The target was a cupin domain-containing protein from a Chloroflexota bacterium.

Target sequence: MNEGPRRSSWNDLKTESLLGGTVKRRYVYGKNAMVAQIWLTKGAEVAEHVHEAEQITQVFTGALRLIFRTTGQTHDVRACEVIVIPPNVPHAAVALEDTYESDTFSPRRDDWINGTDAYLRTPKR

Starting nanobody, numbered sequentially along the chain: QVQLVQSGGGLVQAGGSLRLSCAASVRITSFANMGWYRQAPGKQRELVADIYLGGSTYYADSGKGRFTISRDNAKNTVYLQMNRLKPEDTAVYYCHAAWGVREEDQAWGQGTQVTVSS

Folding the sequences together gives this model.
């Protein structure tokens, strides 16, 4: 039961190490939204995936290349830049530098919560 | 080298069905995604459907509700079931697989013609 306001510190949240340590994340969520802090080492790849959640990615340091095969476009998102990824748009990512960024999702990512996010747990072939 | 071998195309009347198959030379669980693109004469190749490692799927609007992508890991094969076919579905269909984000981490099937007559 988490119906009232819930204060927490990022420092108290579990940081998951994913994809052989090339991606680290921690997150907080409510009923309808999720915010994540994410660190990627230079060259880290996030495999092609899709989710219903709209995603807003803001890059604080570094640079993240987002790849959209539905349109053939790529977008390099650098420090102080932000991108909105609409619901159900497939995408992949590459860290062009060591990168610190935040993802906001609505609705929340139940696959992260339930541990069914295979694209973040399976090493590249 | 990763090889993708397609089967199942052909000529079909409007309203009919076809099932495309794509068999991989490696375990398909090593891919981040597999799917189909299609290219009609004079048009750009377009993504039709994808299936991702975790089992989620994507369908382009042109086939949504009529096409179903599925996989059989034991046979290293991905299928595209196409129902209620329309003449505008006529195209060469290409199987695609990716194991990374770079162009060299992609493989394409040889293409199969699907022709839908009215």
């Amino acid at each position: 039961m988490n119906e009232g306001p819930r204060r927490s510190s990022w420092n108290d949240l579990k940081t998951e190490s994913l994809l052989g340590g090339t991606v680290k994340r921690r997150y907080v969520y409510g009923k309808n939204a999720m915010v994540a802090q994410i660190w990627l080492t230079k060259g880290a790849e996030v495999a092609e995936h899709v989710h219903e959640a709209e995603q807003i990615t803001q890059v604080f340091t570094g640079a993240l290349r987002l790849i959209f095969r539905t349109t053939g476009q790529t977008h390099d998102v650098r420090a102080c830049e932000v991108i909105v990824i609409p619901p159900n748009v497939p995408h992949a990512a590459v860290a062009l530098e060591d990168t610190y960024e935040s993802d906001t999702f609505s609705p929340r990512r139940d696959d992260w919560i339930n541990g069914t996010d295979a694209y973040l747990r399976t090493p590249k072939r | 080298q990763v090889q993708l071998v397609q089967s199942g195309g052909g000529l079909v009347q409007a309203g009919g069905s076809l099932r495309l198959s794509c068999a991989a030379s490696v375990r398909i669980t090593s891919f981040a995604n597999m799917g189909w693109y299609r290219q009609a004469p004079g048009k750009q190749r377009e993504l039709v459907a994808d299936i991702y490692l975790g089992g989620s799927t994507y369908y382009a609007d042109s086939g949504k509700g009529r096409f179903t992508i599925s996989r059989d890991n034991a046979k290293n094969t991905v299928y595209l079931q196409m129902n209620r076919l329309k003449p505008e579905d006529t195209a060469v269909y290409y199987c695609h697989a990716a194991w990374g984000v770079r162009e060299e981490d992609q493989a394409w099937g040889q293409g199969t013609q699907v022709t839908v007559s009215s």

All structures were computed, and so was every verdict on whether an edit strengthened, weakened or maintained binding; nothing was measured.

## Candidate 1: N33E

The edit N33E, in the nanobody's CDR1, was predicted to weaken binding greatly. N33 had rested against E48 in a target loop, whereas the variant could not be placed reliably on the target. Glutamate would bring a negative charge near both target E48 and the nanobody's own D50, so repulsion was a plausible cause. The starting sequence remained the working design.

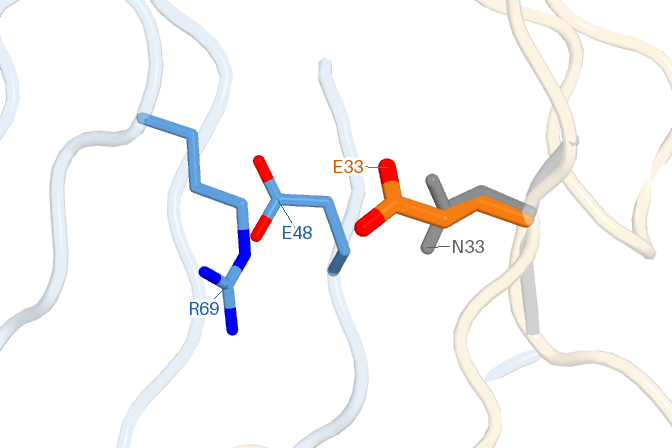
N33E overlaid on the earlier pose near target E48 and R69, with the old side chain gray, the new one orange and target residues blue. Throughout, dashed lines are the polar contacts of just the one model drawn; only those that persist from model to model count as bonds in the text.

## Candidate 2: Y52F

With Y52F in CDR2, predicted binding fell sharply. The tyrosine had lain across target loop residues E48, H49, V50 and P90, and the phenylalanine variant had no dependable binding geometry. Because the edit kept the ring and removed only the hydroxyl, that polar group appeared to matter at this partly polar surface. The edit was dropped.

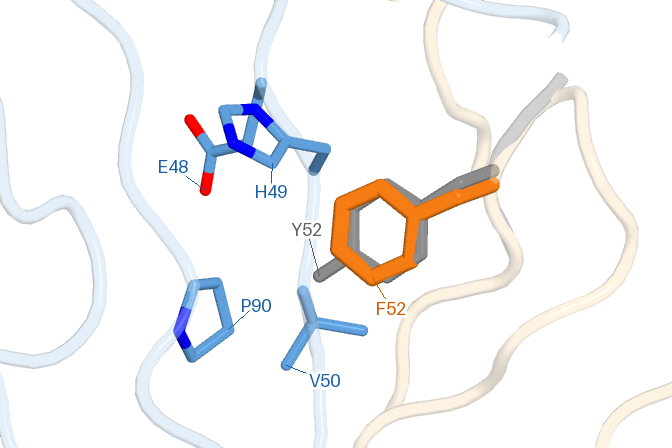
Y52F beside target E48, H49, V50 and P90.

## Candidate 3: N33Y and L53I

Together, N33Y in CDR1 and L53I in CDR2 were predicted to strengthen binding. Y33 kept the asparagine's contact with target E48 and also reached target R69, lying against it and forming a hydrogen bond. L53 had touched target A118 and T122, while I53 met A118 and Y119, both in a helix.

Unedited nanobody residues joined in. Framework Y37 hydrogen-bonded to target R69, framework L47 settled against target T70, and D50 formed a salt bridge with R69. Enclosing this arginine may have driven the gain, although neither edit was tried alone. Both entered the working design.

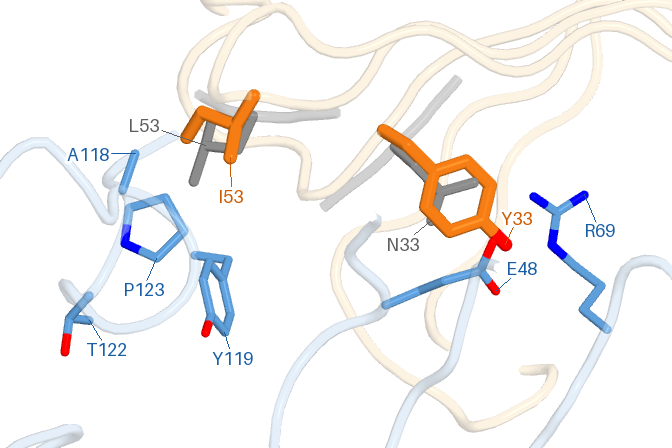
N33Y and L53I with target E48, R69, A118, Y119 and T122.

## Candidate 4: V101K

A large predicted loss of binding followed V101K in CDR3. The valine had sat against I67 on a target strand, and the lysine variant gave no trustworthy arrangement of the complex. A long, charged side chain was probably a poor match for this hydrophobic spot, even with the target's acidic E45 nearby. Valine stayed.

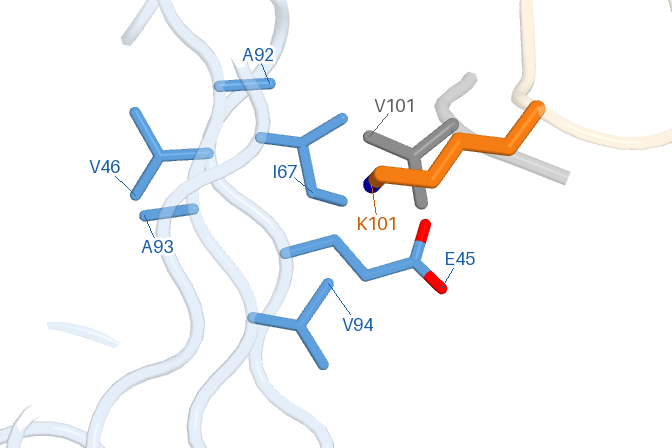
V101K near target E45, I67, A92 and V94.

## Candidate 5: Y52T and Y58M

The paired CDR2 edits Y52T and Y58M weakened predicted binding severely. In the working design, Y52 hydrogen-bonded to target E48 and R69 while covering E48 through V50 and P90, and Y58 leaned on target T70 and P90. With both rings gone, the nanobody's position became uncertain. The damage could not be divided between the edits, though the earlier Y52F result made position 52 a suspect. Neither was kept.

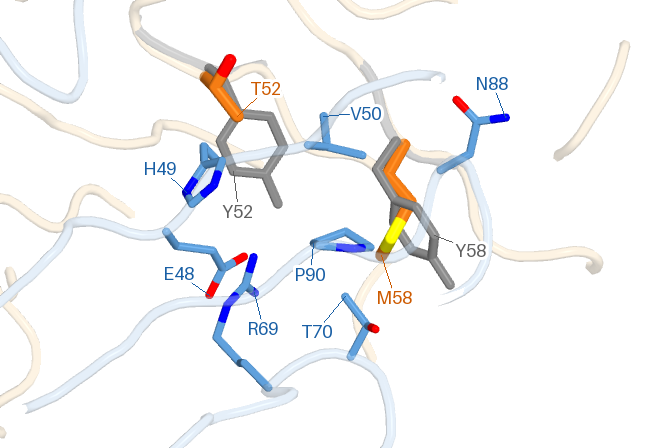
Y52T and Y58M overlaid on the earlier pose, with target E48, H49, V50, R69, T70 and P90.

## Candidate 6: I53Y

Introducing I53Y in CDR2 was predicted to weaken binding substantially. The tyrosine touched target A118 and Y119, just as isoleucine had, so the contacts did not explain the loss. One possibility was that a broad ring fitted this helix less comfortably than a compact aliphatic group. The working design kept I53.

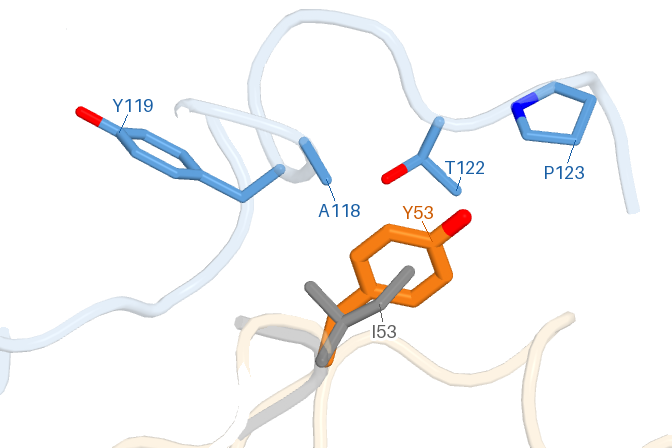
I53Y against target A118, Y119 and T122.

## Candidate 7: Y33F

The CDR1 edit Y33F brought a steep drop in predicted binding. Phenylalanine still lay against target E48 and R69, but it lacked the tyrosine's hydrogen bond to R69. This comparison isolated the hydroxyl and suggested that a ring between charged residues needed a polar group to engage them. Y33 was retained.

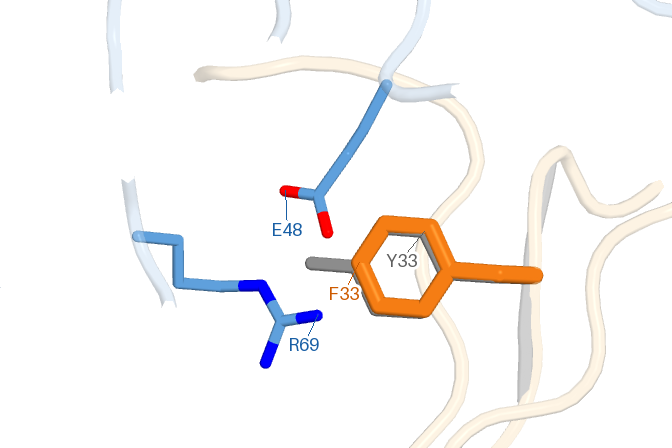
Y33F beside target E48 and R69.

## Candidate 8: Y58V

Predicted binding was essentially unchanged by Y58V in CDR2. The tyrosine's contacts with target T70 and P90 disappeared, and the smaller valine touched target V50 instead. The new hydrophobic contact may have made up for the old ones, implying that this position did not require a ring. With no gain, the edit was not adopted.

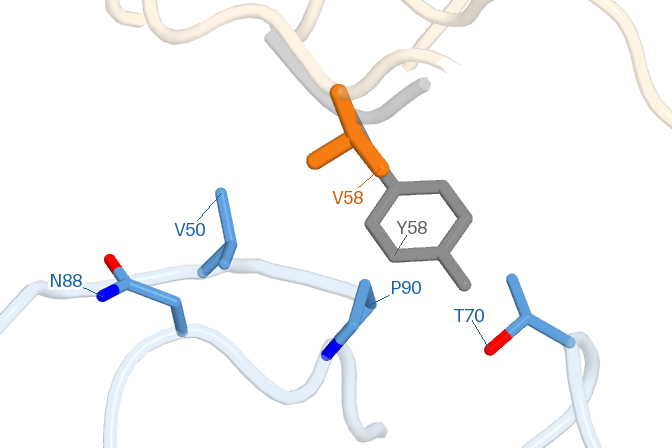
Y58V among target V50, T70 and P90.

## Candidate 9: Y58W

At the same position, Y58W was predicted to strengthen binding. Tryptophan met target T70 and P90, as tyrosine had. Elsewhere, nanobody L47 gained a contact with target R69, while nanobody Y52 lost its hydrogen bond to that arginine. Indole offers a broad face to a proline, but since valine had matched tyrosine, size alone was an unlikely explanation, and the surrounding adjustments may have contributed. W58 joined the working design.

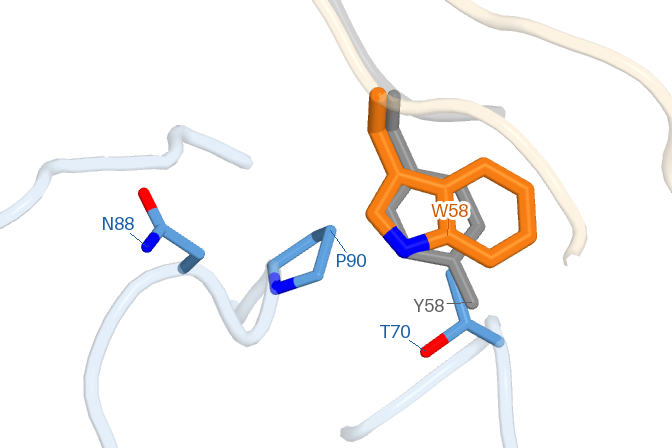
Y58W against target T70, N88 and P90.

## Candidate 10: Y33W

Enlarging the CDR1 ring through Y33W weakened predicted binding considerably. Like phenylalanine before it, tryptophan preserved the contacts with target E48 and R69 but made no hydrogen bond to R69. Its indole NH can donate a hydrogen bond, whereas an arginine side chain needs an acceptor, such as a tyrosine oxygen. Extra aromatic surface apparently could not replace that oxygen, and Y33 stayed.

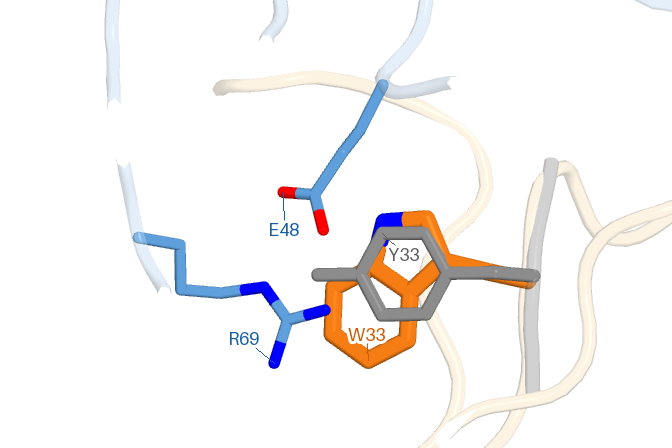
Y33W beside target E48 and R69.

## Candidate 11: Y52I and S56E

Combining Y52I and S56E in CDR2 was predicted to weaken binding drastically. Y52 had hydrogen-bonded to target E48 and spanned E48 through V50 and P90, while S56 had only grazed target V50. No reliable placement emerged for the variant. Isoleucine offered neither ring nor hydroxyl, and glutamate added charge beside a hydrophobic residue, so either edit could have done harm. Both were discarded.

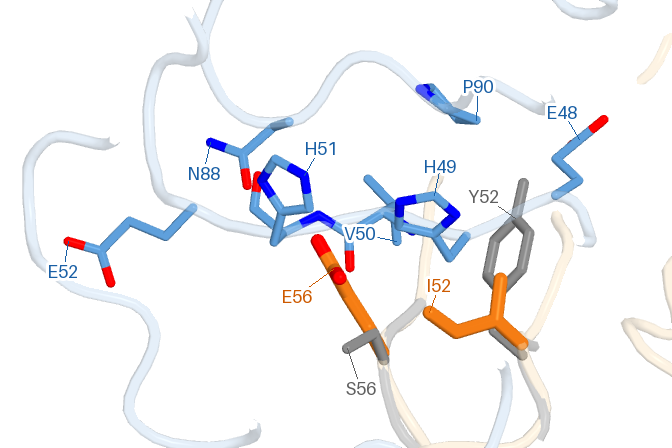
Y52I and S56E overlaid on the earlier pose, with target E48, H49, V50 and P90.

## Candidate 12: I53Y

When I53Y was tried in the design that now carried W58, it was again predicted to weaken binding, though less severely. Here isoleucine touched target A118, Y119 and T122, and tyrosine retained only A118. The larger residue thus engaged less of the target, supporting the inference that this site suited a compact shape. I53 remained.

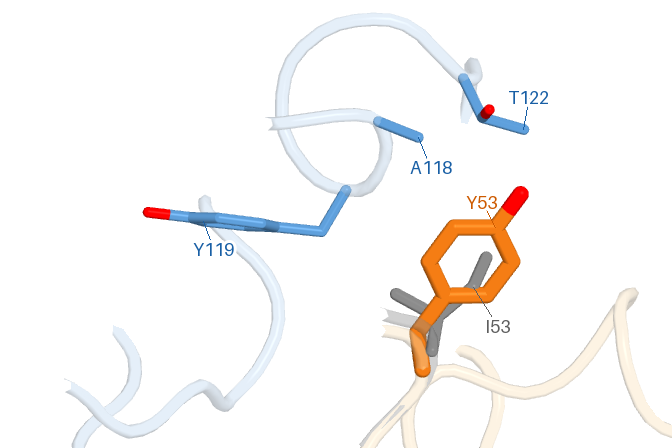
I53Y near target A118, Y119 and T122.

## Candidate 13: Y52N

On its own, the CDR2 edit Y52N caused a major loss of predicted binding. The tyrosine had supplied a hydrogen bond to target E48 and broad contact with the surrounding loop and P90; with asparagine, the modelled complex was unreliable. Asparagine is polar but short, and phenylalanine had been aromatic but nonpolar. Their shared result suggested that the site needed a hydroxyl held at the end of a ring. The edit was rejected.

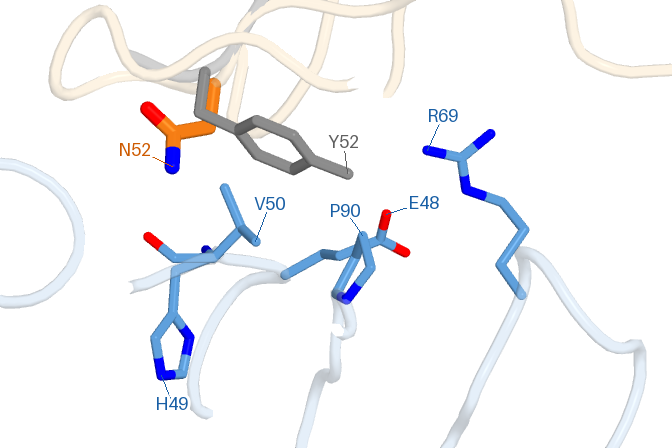
Y52N overlaid on the earlier pose, with target E48, H49, V50, R69 and P90.

## Candidate 14: R102K

The edit R102K in CDR3 was predicted to weaken binding by a wide margin. R102 had formed a salt bridge with target E45, despite lying near the like-charged target K124. Lysine kept the positive charge, yet the variant could not be positioned with confidence. Arginine's longer reach and flat guanidinium group, which pairs well with a carboxylate, may have made the difference. R102 was kept.

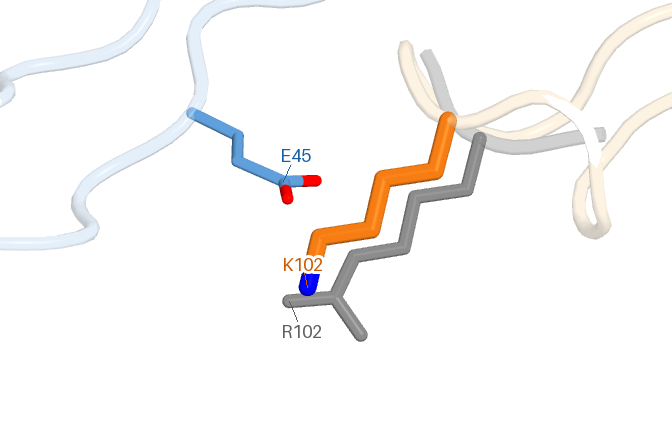
R102K beside target E45.

## Candidate 15: D50Q and D105E

Predicted binding declined steeply with D50Q in CDR2 and D105E in CDR3. D50 had formed a salt bridge with target R69 while sitting near the like-charged target E48. Q50 lost the bridge and hydrogen-bonded to E48 instead. E105 behaved as D105 had, pairing with target K124 and lying close to target E45.

Nanobody L47 also lost contact with target R69, while nanobody S30 gained contact with target R125. A looser hold on R69 was a possible cause, but the edits were not separated. Neither was carried forward.

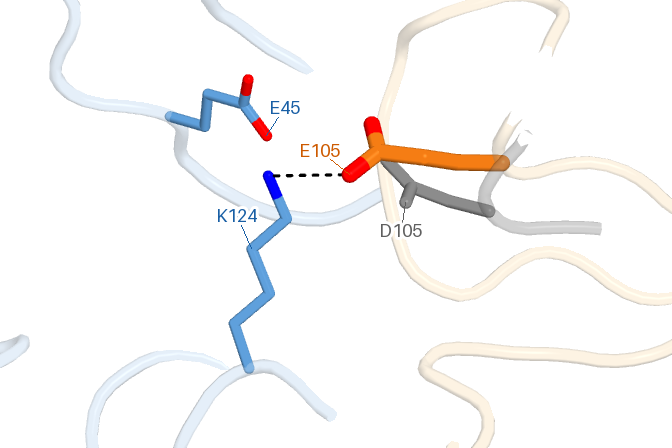
D105E between target E45 and K124.

## Candidate 16: D50T

The single CDR2 edit D50T was predicted to strengthen binding. Threonine replaced the aspartate's salt bridge to target R69 with a hydrogen bond and removed the negative charge beside target E48. Glutamine had also removed that charge but, in its paired candidate, had not engaged R69. The likely advantage was therefore holding the arginine without repelling the neighbouring glutamate. T50 became part of the working design.

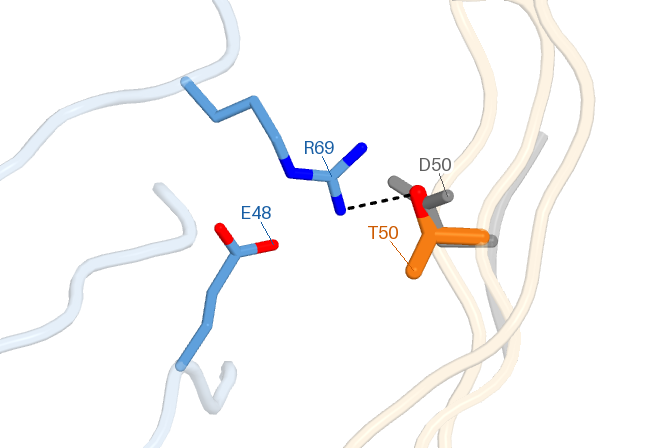
D50T beside target E48 and R69.

## Candidate 17: W58Y

The CDR2 reversion W58Y left predicted binding about the same. Both rings rested against target T70 and P90. Tryptophan's earlier advantage was not evident with T50 present, so it may have depended on context, though the contacts did not show why. The working design kept W58.

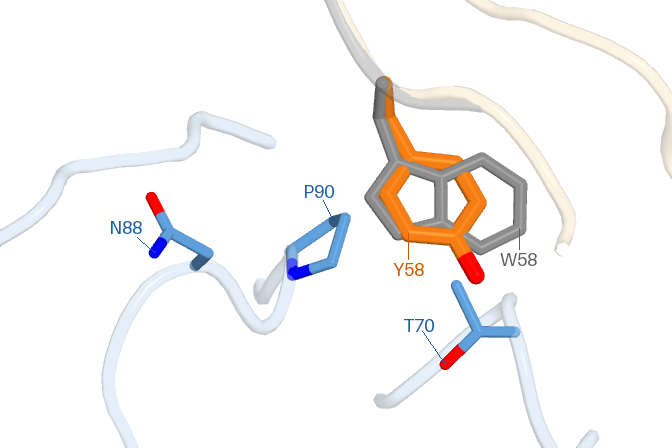
W58Y against target T70, N88 and P90.

## The final design and the target's preferences

The best design was candidate 16, carrying N33Y, D50T, L53I and Y58W. It was predicted to bind far more strongly than the starting nanobody, and its interface was modelled with confidence.

Final sequence: QVQLVQSGGGLVQAGGSLRLSCAASVRITSFAYMGWYRQAPGKQRELVATIYIGGSTWYADSGKGRFTISRDNAKNTVYLQMNRLKPEDTAVYYCHAAWGVREEDQAWGQGTQVTVSS

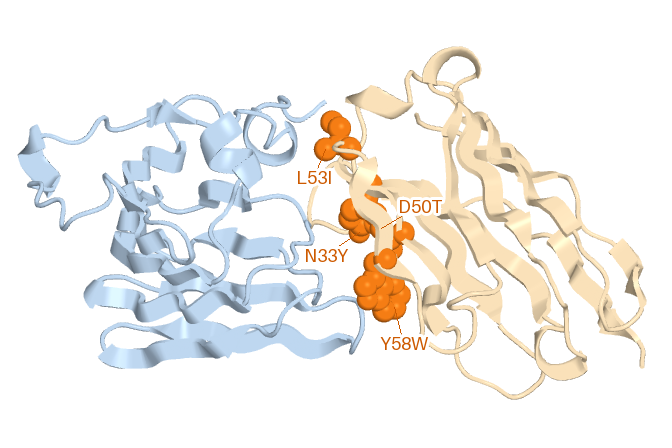
The whole final complex, with the target pale blue, the nanobody pale orange and side chains that differ from the start as orange spheres.

The predictions favored precise polar partners for target E48 and R69. Tyrosine was preferred at nanobody positions 33 and 52, where rings supplied surface contact and hydroxyls bonded to R69 and E48, respectively. A small, neutral hydrogen-bonding residue, threonine, suited position 50, while framework Y37 and L47 completed the surroundings of R69.

At the hydrophobic sites, the predictions favored isoleucine at nanobody position 53, against target A118, Y119 and T122, and valine at 101, against target E45, I67 and V94. Position 58, by target T70 and P90, was more tolerant, with tryptophan and tyrosine comparable in the end. Arginine was preferred at 102 for pairing with target E45. Nanobody D105 paired with target K124, and nanobody V26, S30, F31 and W99 surrounded target R125, but these positions were not tested individually.

The predictions argued against replacing the tyrosine at nanobody position 33 or 52, even with another aromatic residue, and against negative charge near target E48. They also disfavored a bulky ring at 53 and lysine at 101 or 102.